Biochemist: How does the starting design, a 93-residue minibinder, sit on its target, a DUF7587 domain-containing protein from Phytophthora?

Target: MPSTTSNLVAQFECTEDQVPERLYRVRYSGNQSLKARVKPAFKSEGDFKQAVEQHLTWCSCERTPFVSLFANKDHAGTWAQRLLEHGYHDVVLLEVDASRLGSLFCVRDLVNRQGVHTTLSERMYEDEFLVLRKIPRRSVLDKTVVSLDSVTEEETASYHSSDSEATRDGDTELSRSFCALHVDGHP

Starting design: MSEEIKKFAEEAKKVLEKGPNISDEEIKEIFAKFLEVLSKVLGFEDEDLEGMKKANLSEMLKLLKNFVEEVEEKIEEKGYVSPSDFDEAQFFR

The predicted pose of the binder on its target:
């Protein structure tokens, strides 16, 4: 007999046509884990939705049974680059085979059709998926160590010379969007 | 910028400490200042703030509490807070 938790998972999980082929996750010095720290235990629809809402609450440190992945590689890559620029290390972009994941939930669907509430803007969650409990190691197809030096051999030499200048000179679009992050002299 | 974040967090904390005595108007007023900090100091674009602008009073209080707690944690850990400390909050869950 399926448990109450299993029934609720089945109720909310993606249909086959909602599942992208590839999903992406960034690992870095502050968060290396592919496993949620809380076991799924849902006694009602309300419990499930509350756990999702908690997971989608900006600036929350409360643990949930979900792990986020993103369908847009460029979205994940942009965040990886930002982490490097702000001093995090061991930044790795993971490419994940979605067909090898367990229960998967489409955040846009949960918010738009299932009554989940969030204060995140749509562009923050439009490509977000939640996997229950963990990303299995066998689902990871590729790992790319992300660095400012990960370019061709020719650009590696030029890159070293321009690294300090380009970061400050690359002020235009990125600096304008996150000017306060770079201007206060954060090491 | 670090000073601006810290000053706002202190102001927000005083409002939050009123507990059940906080009026709806006080919540909305401090939340409007919060959105200004997110925009001017943390670099949020108007599109990024659309979800927060629709927050109900309970959600406003939760966002404010989370922000104050994060600011206090970073100050305790390293003695200051900067805009980049909020990249994890925006990005990773």
């Amino acid at each position: 007999m399926p448990s109450t938790t299993s029934n609720l998972v089945a109720q909310f999980e993606c249909t086959e046509d909602q599942v992208p082929e590839r999903l992406y996750r960034v690992r870095y010095s502050g968060n290396q884990s592919l496993k949620a720290r809380v076991k799924p235990a849902f006694k009602s629809e309300g419990d499930f939705k509350q756990a999702v809402e908690q997971h989608l609450t900006w600036c929350s440190c409360e643990r949930t049974p979900f792990v986020s992945l993103f369908a847009n590689k460029d979205h994940a890559g942009t965040w990886a680059q930002r982490l490097l620029e702000h001093g995090y290390h061991d930044v790795v972009l993971l490419e994940v085979d979605a067909s090898r994941l367990g229960s998967l939930f489409c955040v846009r669907d949960l918010v738009n059709r299932q009554g989940v509430h969030t204060t995140l803007s749509e562009r923050m969650y439009e490509d977000e998926f939640l996997v229950l409990r963990k990303i299995p190691r066998r689902s990871v197809l590729d790992k790319t160590v992300v660095s400012l030096d990960s370019v061709t051999e020719e650009e590696t030499a030029s890159y070293h010379s321009s690294d300090s200048e380009a970061t400050r000179d690359g002020d235009t679009e990125l600096s304008r969007s996150f000017c306060a992050l770079h201007v206060d002299g954060h090491p | 910028m670090s000073e601006e974040i810290k000053k706002f967090a202190e102001e927000a904390k005083k409002v939050l400490e009123k507990g059940p005595n906080i009026s709806d108007e006080e919540i909305k007023e401090i939340f409007a200042k919060f959105l200004e900090v997110l925009s001017k100091v943390l670099g949020f674009e108007d599109e990024d703030l659309e979800g927060m602008k629709k927050a109900n009073l309970s959600e406003m209080l939760k966002l404010l509490k989370n922000f104050v707690e994060e600011v206090e944690e970073k100050i305790e850990e390293k003695g200051y807070v900067s805009p980049s400390d909020f990249d994890e909050a925006q990005f990773f869950r």

Structural biologist: Every structure and binding outcome here is a computed prediction, not a measurement. The binder surrounds target Trp58 with Phe34 and Leu38 from helix 2, Phe44 from a loop, Met52 from helix 3, and Leu63 and Phe67 from helix 4. Its Glu45, Glu47 and Asp48 form salt bridges with target Arg123. Helix 5 lies against target Trp79, Arg82 and His86, and the binder's tail ends in Arg93, which pairs with target Glu128.

Biochemist: What happens with E59D+A89K+F91Y+F92D?

Structural biologist: Predicted binding is stronger, so this candidate becomes the incumbent, the design on which further substitutions are made. In the tail, Phe92 simply rested against target Tyr28, whereas Asp92 forms a salt bridge with target Arg25 and hydrogen bonds with Tyr28 and Asn31, suggesting that this patch suits a polar partner. Binder Asp59 adds a hydrogen bond to target His117, and Lys89 adds one through its backbone to Trp58. Tyr91 stays on target Trp79 but trades Val26 and Leu83 for His75. The pose also shifts, and no single substitution can take the credit.

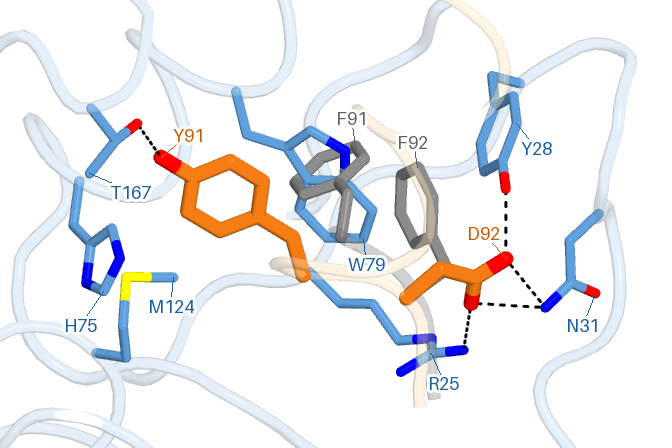
F91Y+F92D, with old side chains gray, new ones orange and target residues blue, including Arg25, Tyr28, Asn31, His75 and Trp79. Here and below, any dashes link polar atoms that lie close in one sampled model; the text follows the consensus of the predictions, so the two can differ.

Biochemist: How does F34N+L38P+E50F+D87E compare with that?

Structural biologist: It is strongly disfavored by the calculation, which finds no reliable placement for the binder. Phe34 and Leu38 both covered target Trp58. Asparagine is a poor hydrophobic partner and proline tends to break helices, so damage to helix 2 is plausible, though the other substitutions may contribute.

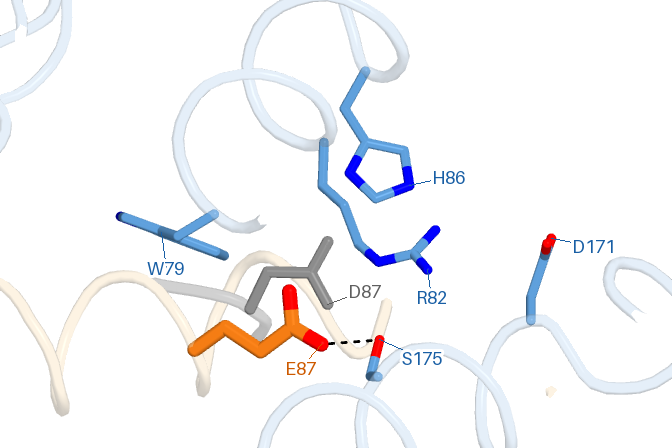
D87E with target Trp79, Arg82 and His86.

Biochemist: And L42R+E45D+N66H+E88Y?

Structural biologist: Predicted binding is much weaker, and the binder moves. Its Arg42 reaches target Glu85 but also approaches the like-charged Arg82. Its His66 lacks the hydrogen bond Asn66 made to the target's Trp58 backbone. Asp45 keeps the bridge to target Arg123, while the new tyrosine leaves target Tyr28 for Leu83, His86 and Tyr88. The added contacts apparently fail to offset the disruption.

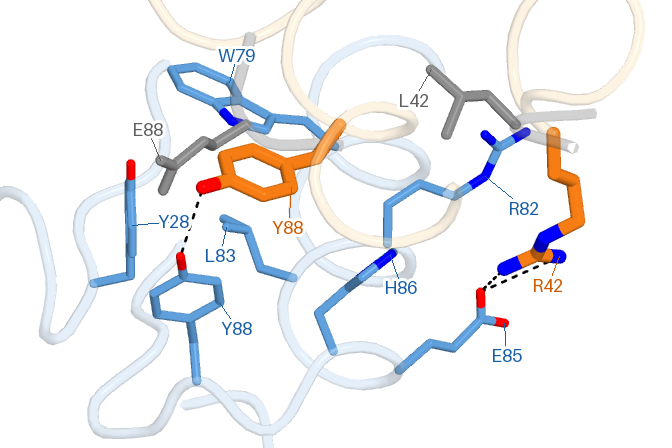
E88Y+L42R with target Tyr28, Arg82, Glu85, His86 and Tyr88.

Biochemist: What about Y80Q+K89E?

Structural biologist: The pair is predicted to destabilize the complex severely, leaving no dependable pose. Binder Lys89 lay against target Trp58 and Cys59, and an acid may be unwelcome there. Tyr80, in a binder loop, had no consistent target contact but could matter to the fold.

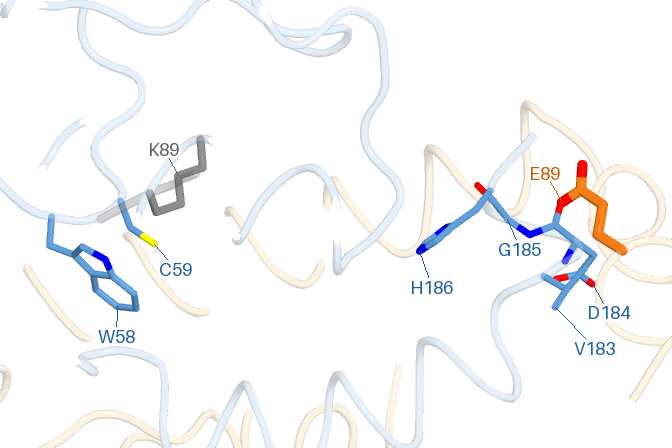
K89E laid onto the earlier design's pose, with target Trp58 and Cys59.

Biochemist: What does D48S+D87K do?

Structural biologist: It is predicted to impair binding. Both aspartates formed salt bridges, Asp48 with target Arg123 and Asp87 with target Arg82. In the shifted pose, Ser48 only grazes target Met124, and Lys87 touches His86 without the former hydrogen bond. Losing those charge pairs is a likely cost.

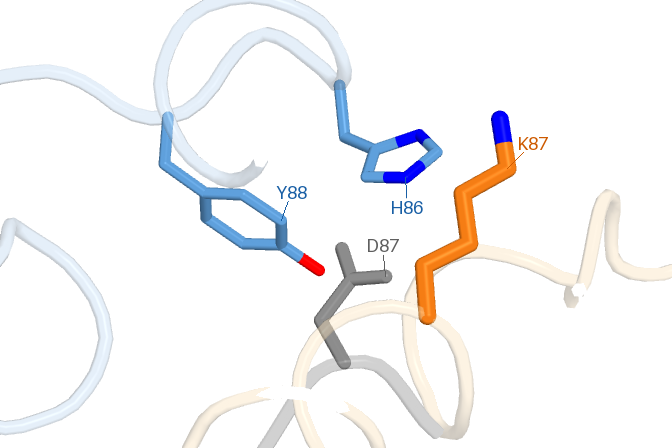
D87K with target His86 and Tyr88, the old binder laid onto the new pose.

Biochemist: And F34Y on its own?

Structural biologist: That substitution makes predicted binding far weaker. Phe34 sat against target Trp58, but Tyr34 merely brushes Cys59. The binder moves, and its Leu63 and Phe67 lose Trp58 too. Since only a hydroxyl is added, I infer that this hydrophobic pocket tolerates little extra bulk or polarity at position 34.

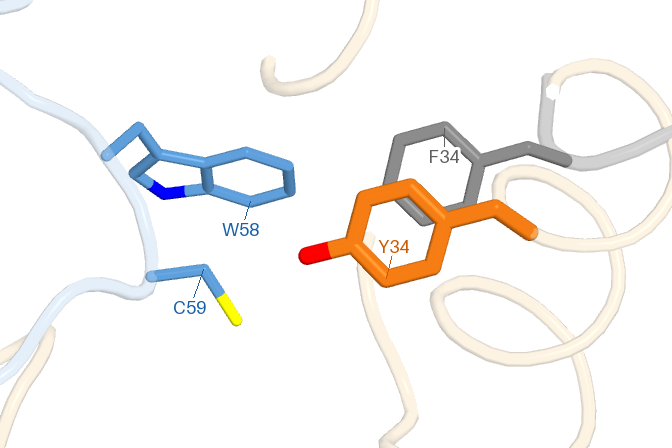
F34Y with target Trp58 and Cys59.

Biochemist: How does L42A+E47D+N66S+K89D fare?

Structural biologist: The calculation heavily disfavors it and cannot settle on a pose. Shorter side chains at binder positions 47 and 66 might fall short of target Arg123 and the Trp58 backbone, respectively. Position 89 again receives an acid, but again in company, so its role is uncertain.

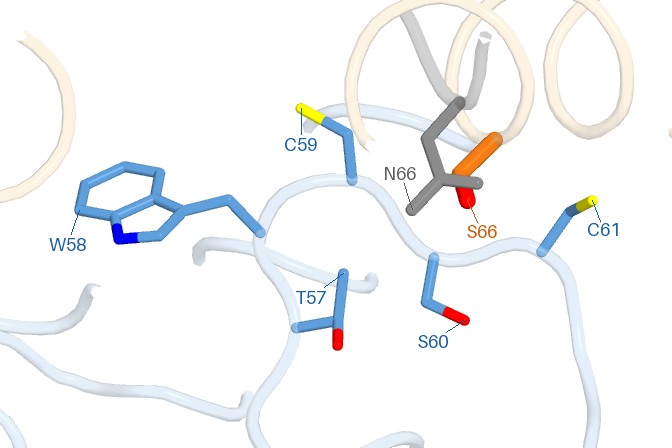
N66S with target Thr57, Trp58, Cys59 and Ser60.

Biochemist: What comes of E50W+D85E+E88N+Y91F?

Structural biologist: Predicted binding is much weaker, with no trustworthy arrangement to inspect. Binder Glu88 had hydrogen-bonded to target Tyr28, and Tyr91 lay against His75 and Trp79. Phenylalanine at 91 was accommodated in the starting design, however, and the old contacts do not identify a cause.

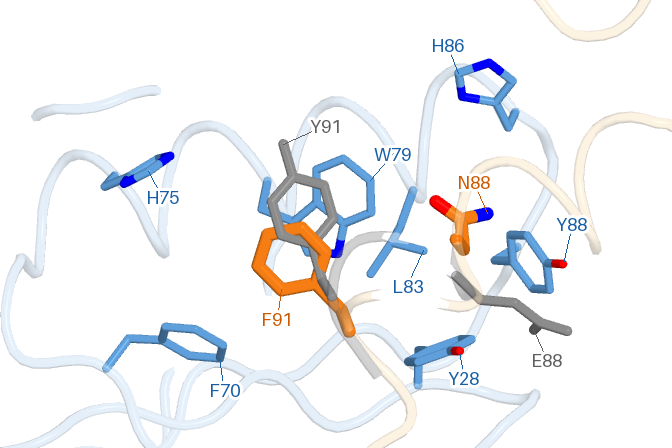
E88N+Y91F with target Tyr28, His75, Trp79 and Tyr88.

Biochemist: And K40Y+G51N+L63E+D85E?

Structural biologist: This candidate is predicted to destabilize the complex greatly, and its position is unresolved. L63E puts a charge where leucine met target Trp58 and Thr119, which is probably costly. Binder Gly51 also bonded through its backbone to target Ser121, an approach that a side chain might hinder.

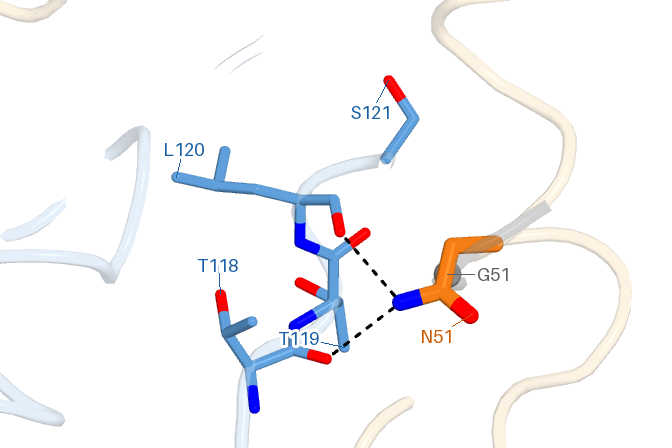
G51N with target Thr119, Leu120 and Ser121.

Biochemist: What is the result for F34V+E47D?

Structural biologist: It is predicted to impair binding sharply. Neither new residue holds a lasting target contact, whereas Phe34 met Trp58 and Glu47 paired with Arg123. The binder repositions, bringing its Leu42 onto Trp58. Valine is hydrophobic but may be too small to replace the ring.

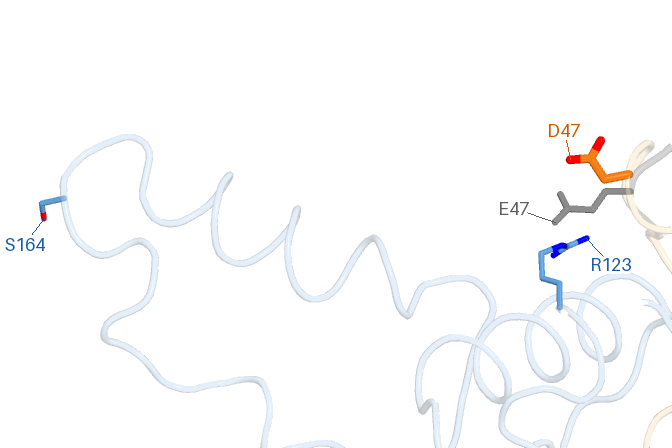
E47D with target Arg123.

Biochemist: How about E70Q+E88H?

Structural biologist: This pair is favored by the calculation and is carried forward in the new incumbent. On helix 4, Gln70 keeps the contact with target Cys59 and adds Cys61. On helix 5, His88 still lies against target Tyr28 but hydrogen-bonds to the target's Tyr88 instead. Binder Tyr91 also gains contact with target Phe70 and a hydrogen bond to His75. Neutral polar groups may fit these sites better than acids, though either substitution could be responsible.

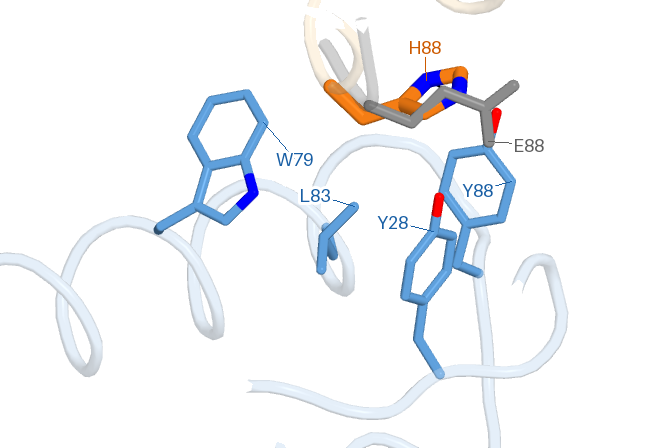
E88H with target Tyr28, Trp79, Leu83 and Tyr88.

Biochemist: What does F34Q+R93K do to that incumbent?

Structural biologist: Predicted binding is weaker. Gln34 scarcely reaches target Trp58. Lys93 preserves the tail's backbone bonds to target Arg25 and Ser68 but loses the salt bridge to Glu128, despite its positive charge. Either loss could explain the result.

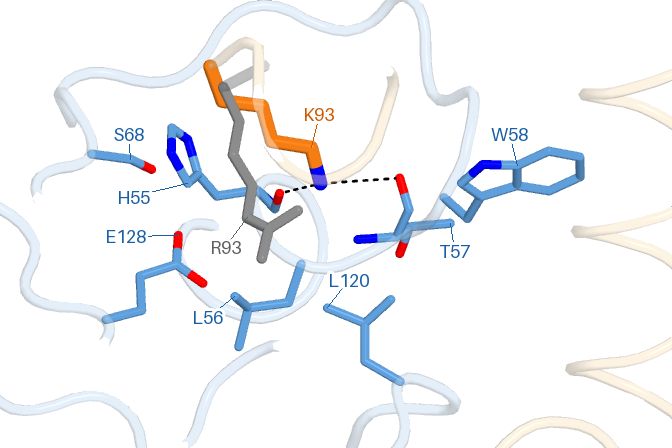
R93K with target His55, Thr57, Ser68 and Glu128.

Biochemist: And E50S+H88Y?

Structural biologist: Predicted binding is essentially unchanged, so the incumbent stays. The new tyrosine gives up histidine's contacts with target Tyr28 and Tyr88, and helix 3 loses backbone hydrogen bonds to target Ser121. The contacts do not explain why this costs so little.

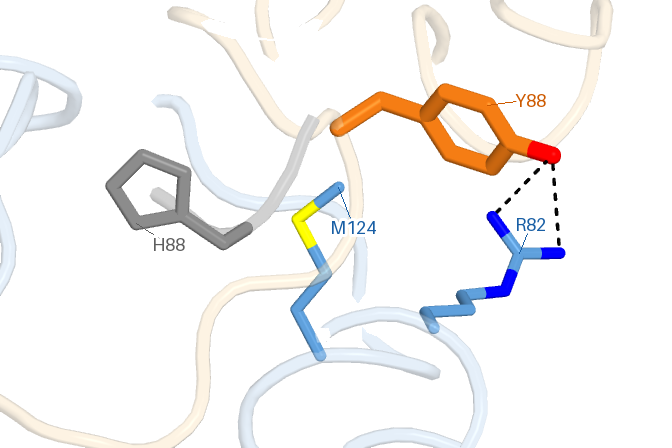
H88Y with target Arg82 and Met124, the old binder laid onto the new pose.

Biochemist: Where does Y91R+R93W lead?

Structural biologist: To far weaker predicted binding. Arg91 abandons the tyrosine's contacts with target Phe70, His75, Trp79 and Met124, and takes over the pairing with Glu128. Trp93 ends up against target Arg37, without the backbone bonds to Arg25 and Ser68. The pose shifts, so keeping a bridge to Glu128 seems insufficient when the tail is displaced.

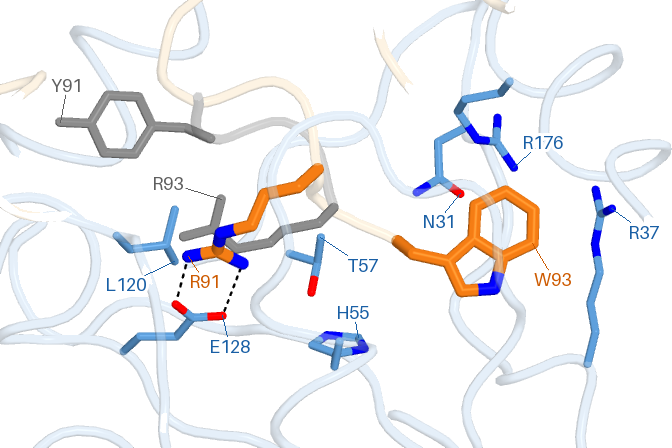
Y91R+R93W with target Arg37, His55 and Glu128, the old binder laid onto the new pose.

Biochemist: What about D48R+S84N+D85T+R93Q?

Structural biologist: It is strongly disfavored by the calculation, and no convincing pose emerges. D48R puts a positive charge where the binder paired with target Arg123, while R93Q removes the charge that met target Glu128. Both could hurt, but their effects cannot be separated from the rest here.

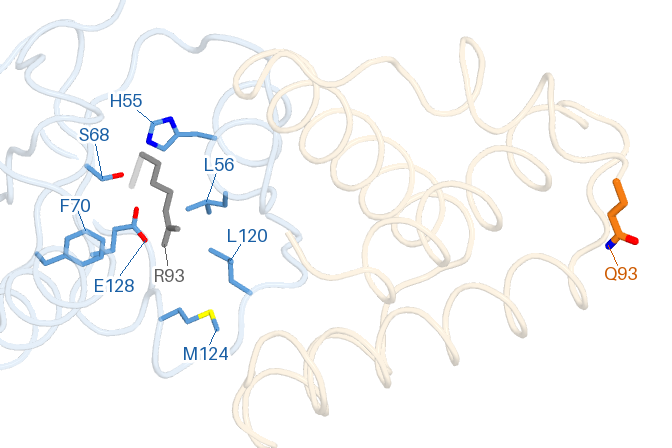
R93Q laid onto the earlier design's pose, with target His55, Ser68 and Glu128.

Biochemist: And F34H+E50N+L63G+E73S?

Structural biologist: These are predicted to impair binding severely. His34 loses target Trp58, and Gly63, lacking a side chain, only skims it. As the binder shifts, its Leu38 also leaves that tryptophan, and its Phe31 and Leu42 move in. The rearranged pocket appears to be a poor replacement.

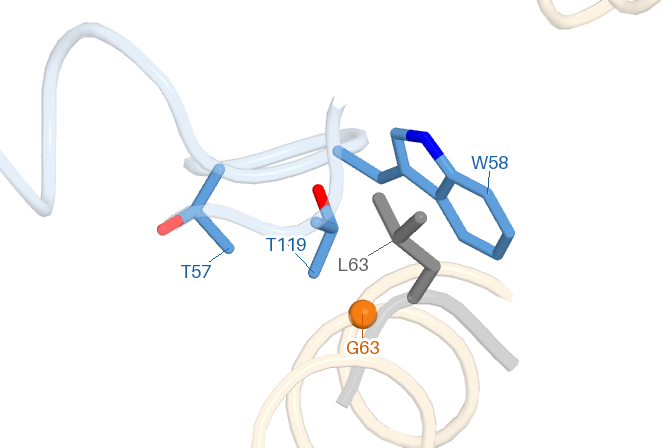
L63G with target Thr57, Trp58 and Thr119, the old binder laid onto the new pose.

Biochemist: What does R93Q do alone?

Structural biologist: It is predicted to destabilize the complex. Gln93 retains contact with target His55 and the backbone pairing with Ser68, but cannot form the salt bridge to Glu128. Binder Lys89 also slips off target Trp58 and Cys59. This isolates a contribution from arginine, and the earlier lysine result suggests that its reach or shape matters along with its charge.

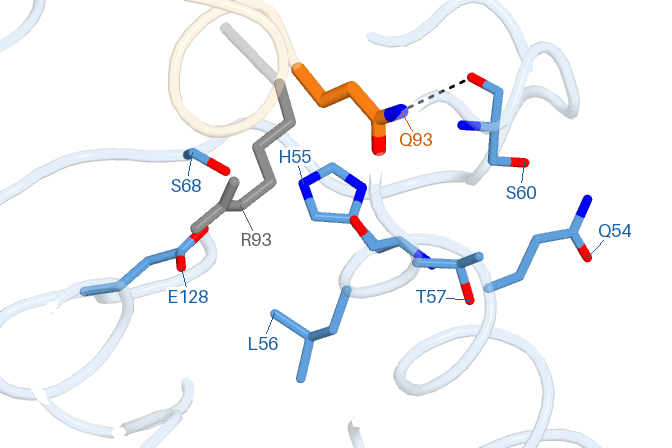
R93Q with target His55, Ser60, Ser68 and Glu128.

Biochemist: And D87V?

Structural biologist: Valine is predicted to improve binding, making this candidate the incumbent. On helix 5, Asp87 touched and hydrogen-bonded to target His86. Val87 gives up that bond but nestles against target Arg82, His86 and Tyr88, while binder Ser84 now bonds to His86. A compact nonpolar group may suit those rings and the arginine's hydrocarbon stem. The gain comes despite lost hydrogen bonds from binder Asn66 to target Trp58 and from Tyr91 to target His75.

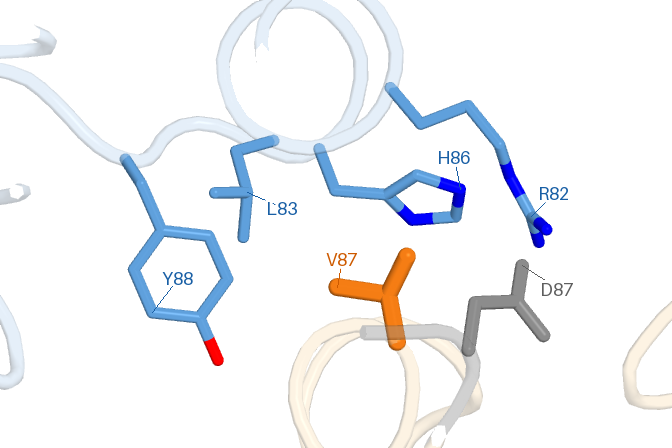
D87V with target Arg82, Leu83, His86 and Tyr88.

Biochemist: Which design comes out best overall?

Structural biologist: The one carrying E59D+E70Q+D87V+E88H+A89K+F91Y+F92D. Its predicted binding is far stronger than the starting design's, and its interface is modelled with confidence.

Final design: MSEEIKKFAEEAKKVLEKGPNISDEEIKEIFAKFLEVLSKVLGFEDEDLEGMKKANLSDMLKLLKNFVEQVEEKIEEKGYVSPSDFVHKQYDR

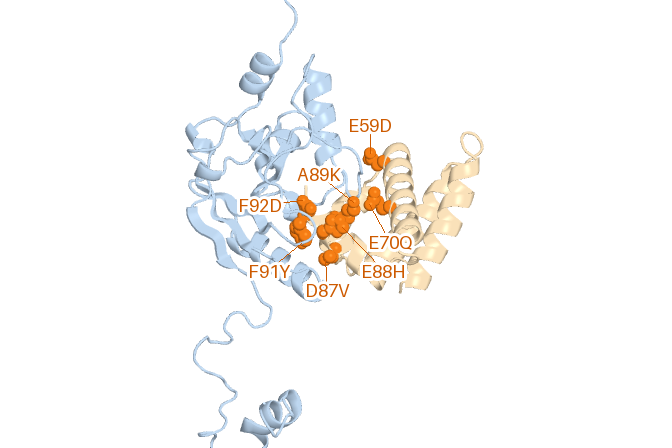
The whole final complex, with the target pale blue, the binder pale orange and side chains that differ from the start as orange spheres.

Biochemist: So what does this target want from a binder?

Structural biologist: The predictions favor a hydrophobic pocket around target Trp58, built from binder Phe34, Leu38, Phe44, Met52, Leu63 and Phe67. The evidence is clearest for Phe34, where even tyrosine is strongly disfavored. They also favor a tail with complementary charges: Arg93 for target Glu128 and, less certainly, Asp92 for target Arg25. Acids at binder positions 45 and 48 face target Arg123.

On helix 5, the calculation prefers valine to aspartate at 87, and the best design keeps an aromatic ring at 91 against target Trp79. Binder Asp59, Gln70, His88 and Lys89 belong to favored combinations, but none is shown to help alone, and His88 can be replaced alongside Glu50 with little predicted change.

The predictions argue against shrinking the pocket residues or making them polar, replacing Arg93, and removing or reversing the charge at 48. Acids at 89 are also suspect, although that warning, like the one for 48, rests on combined substitutions.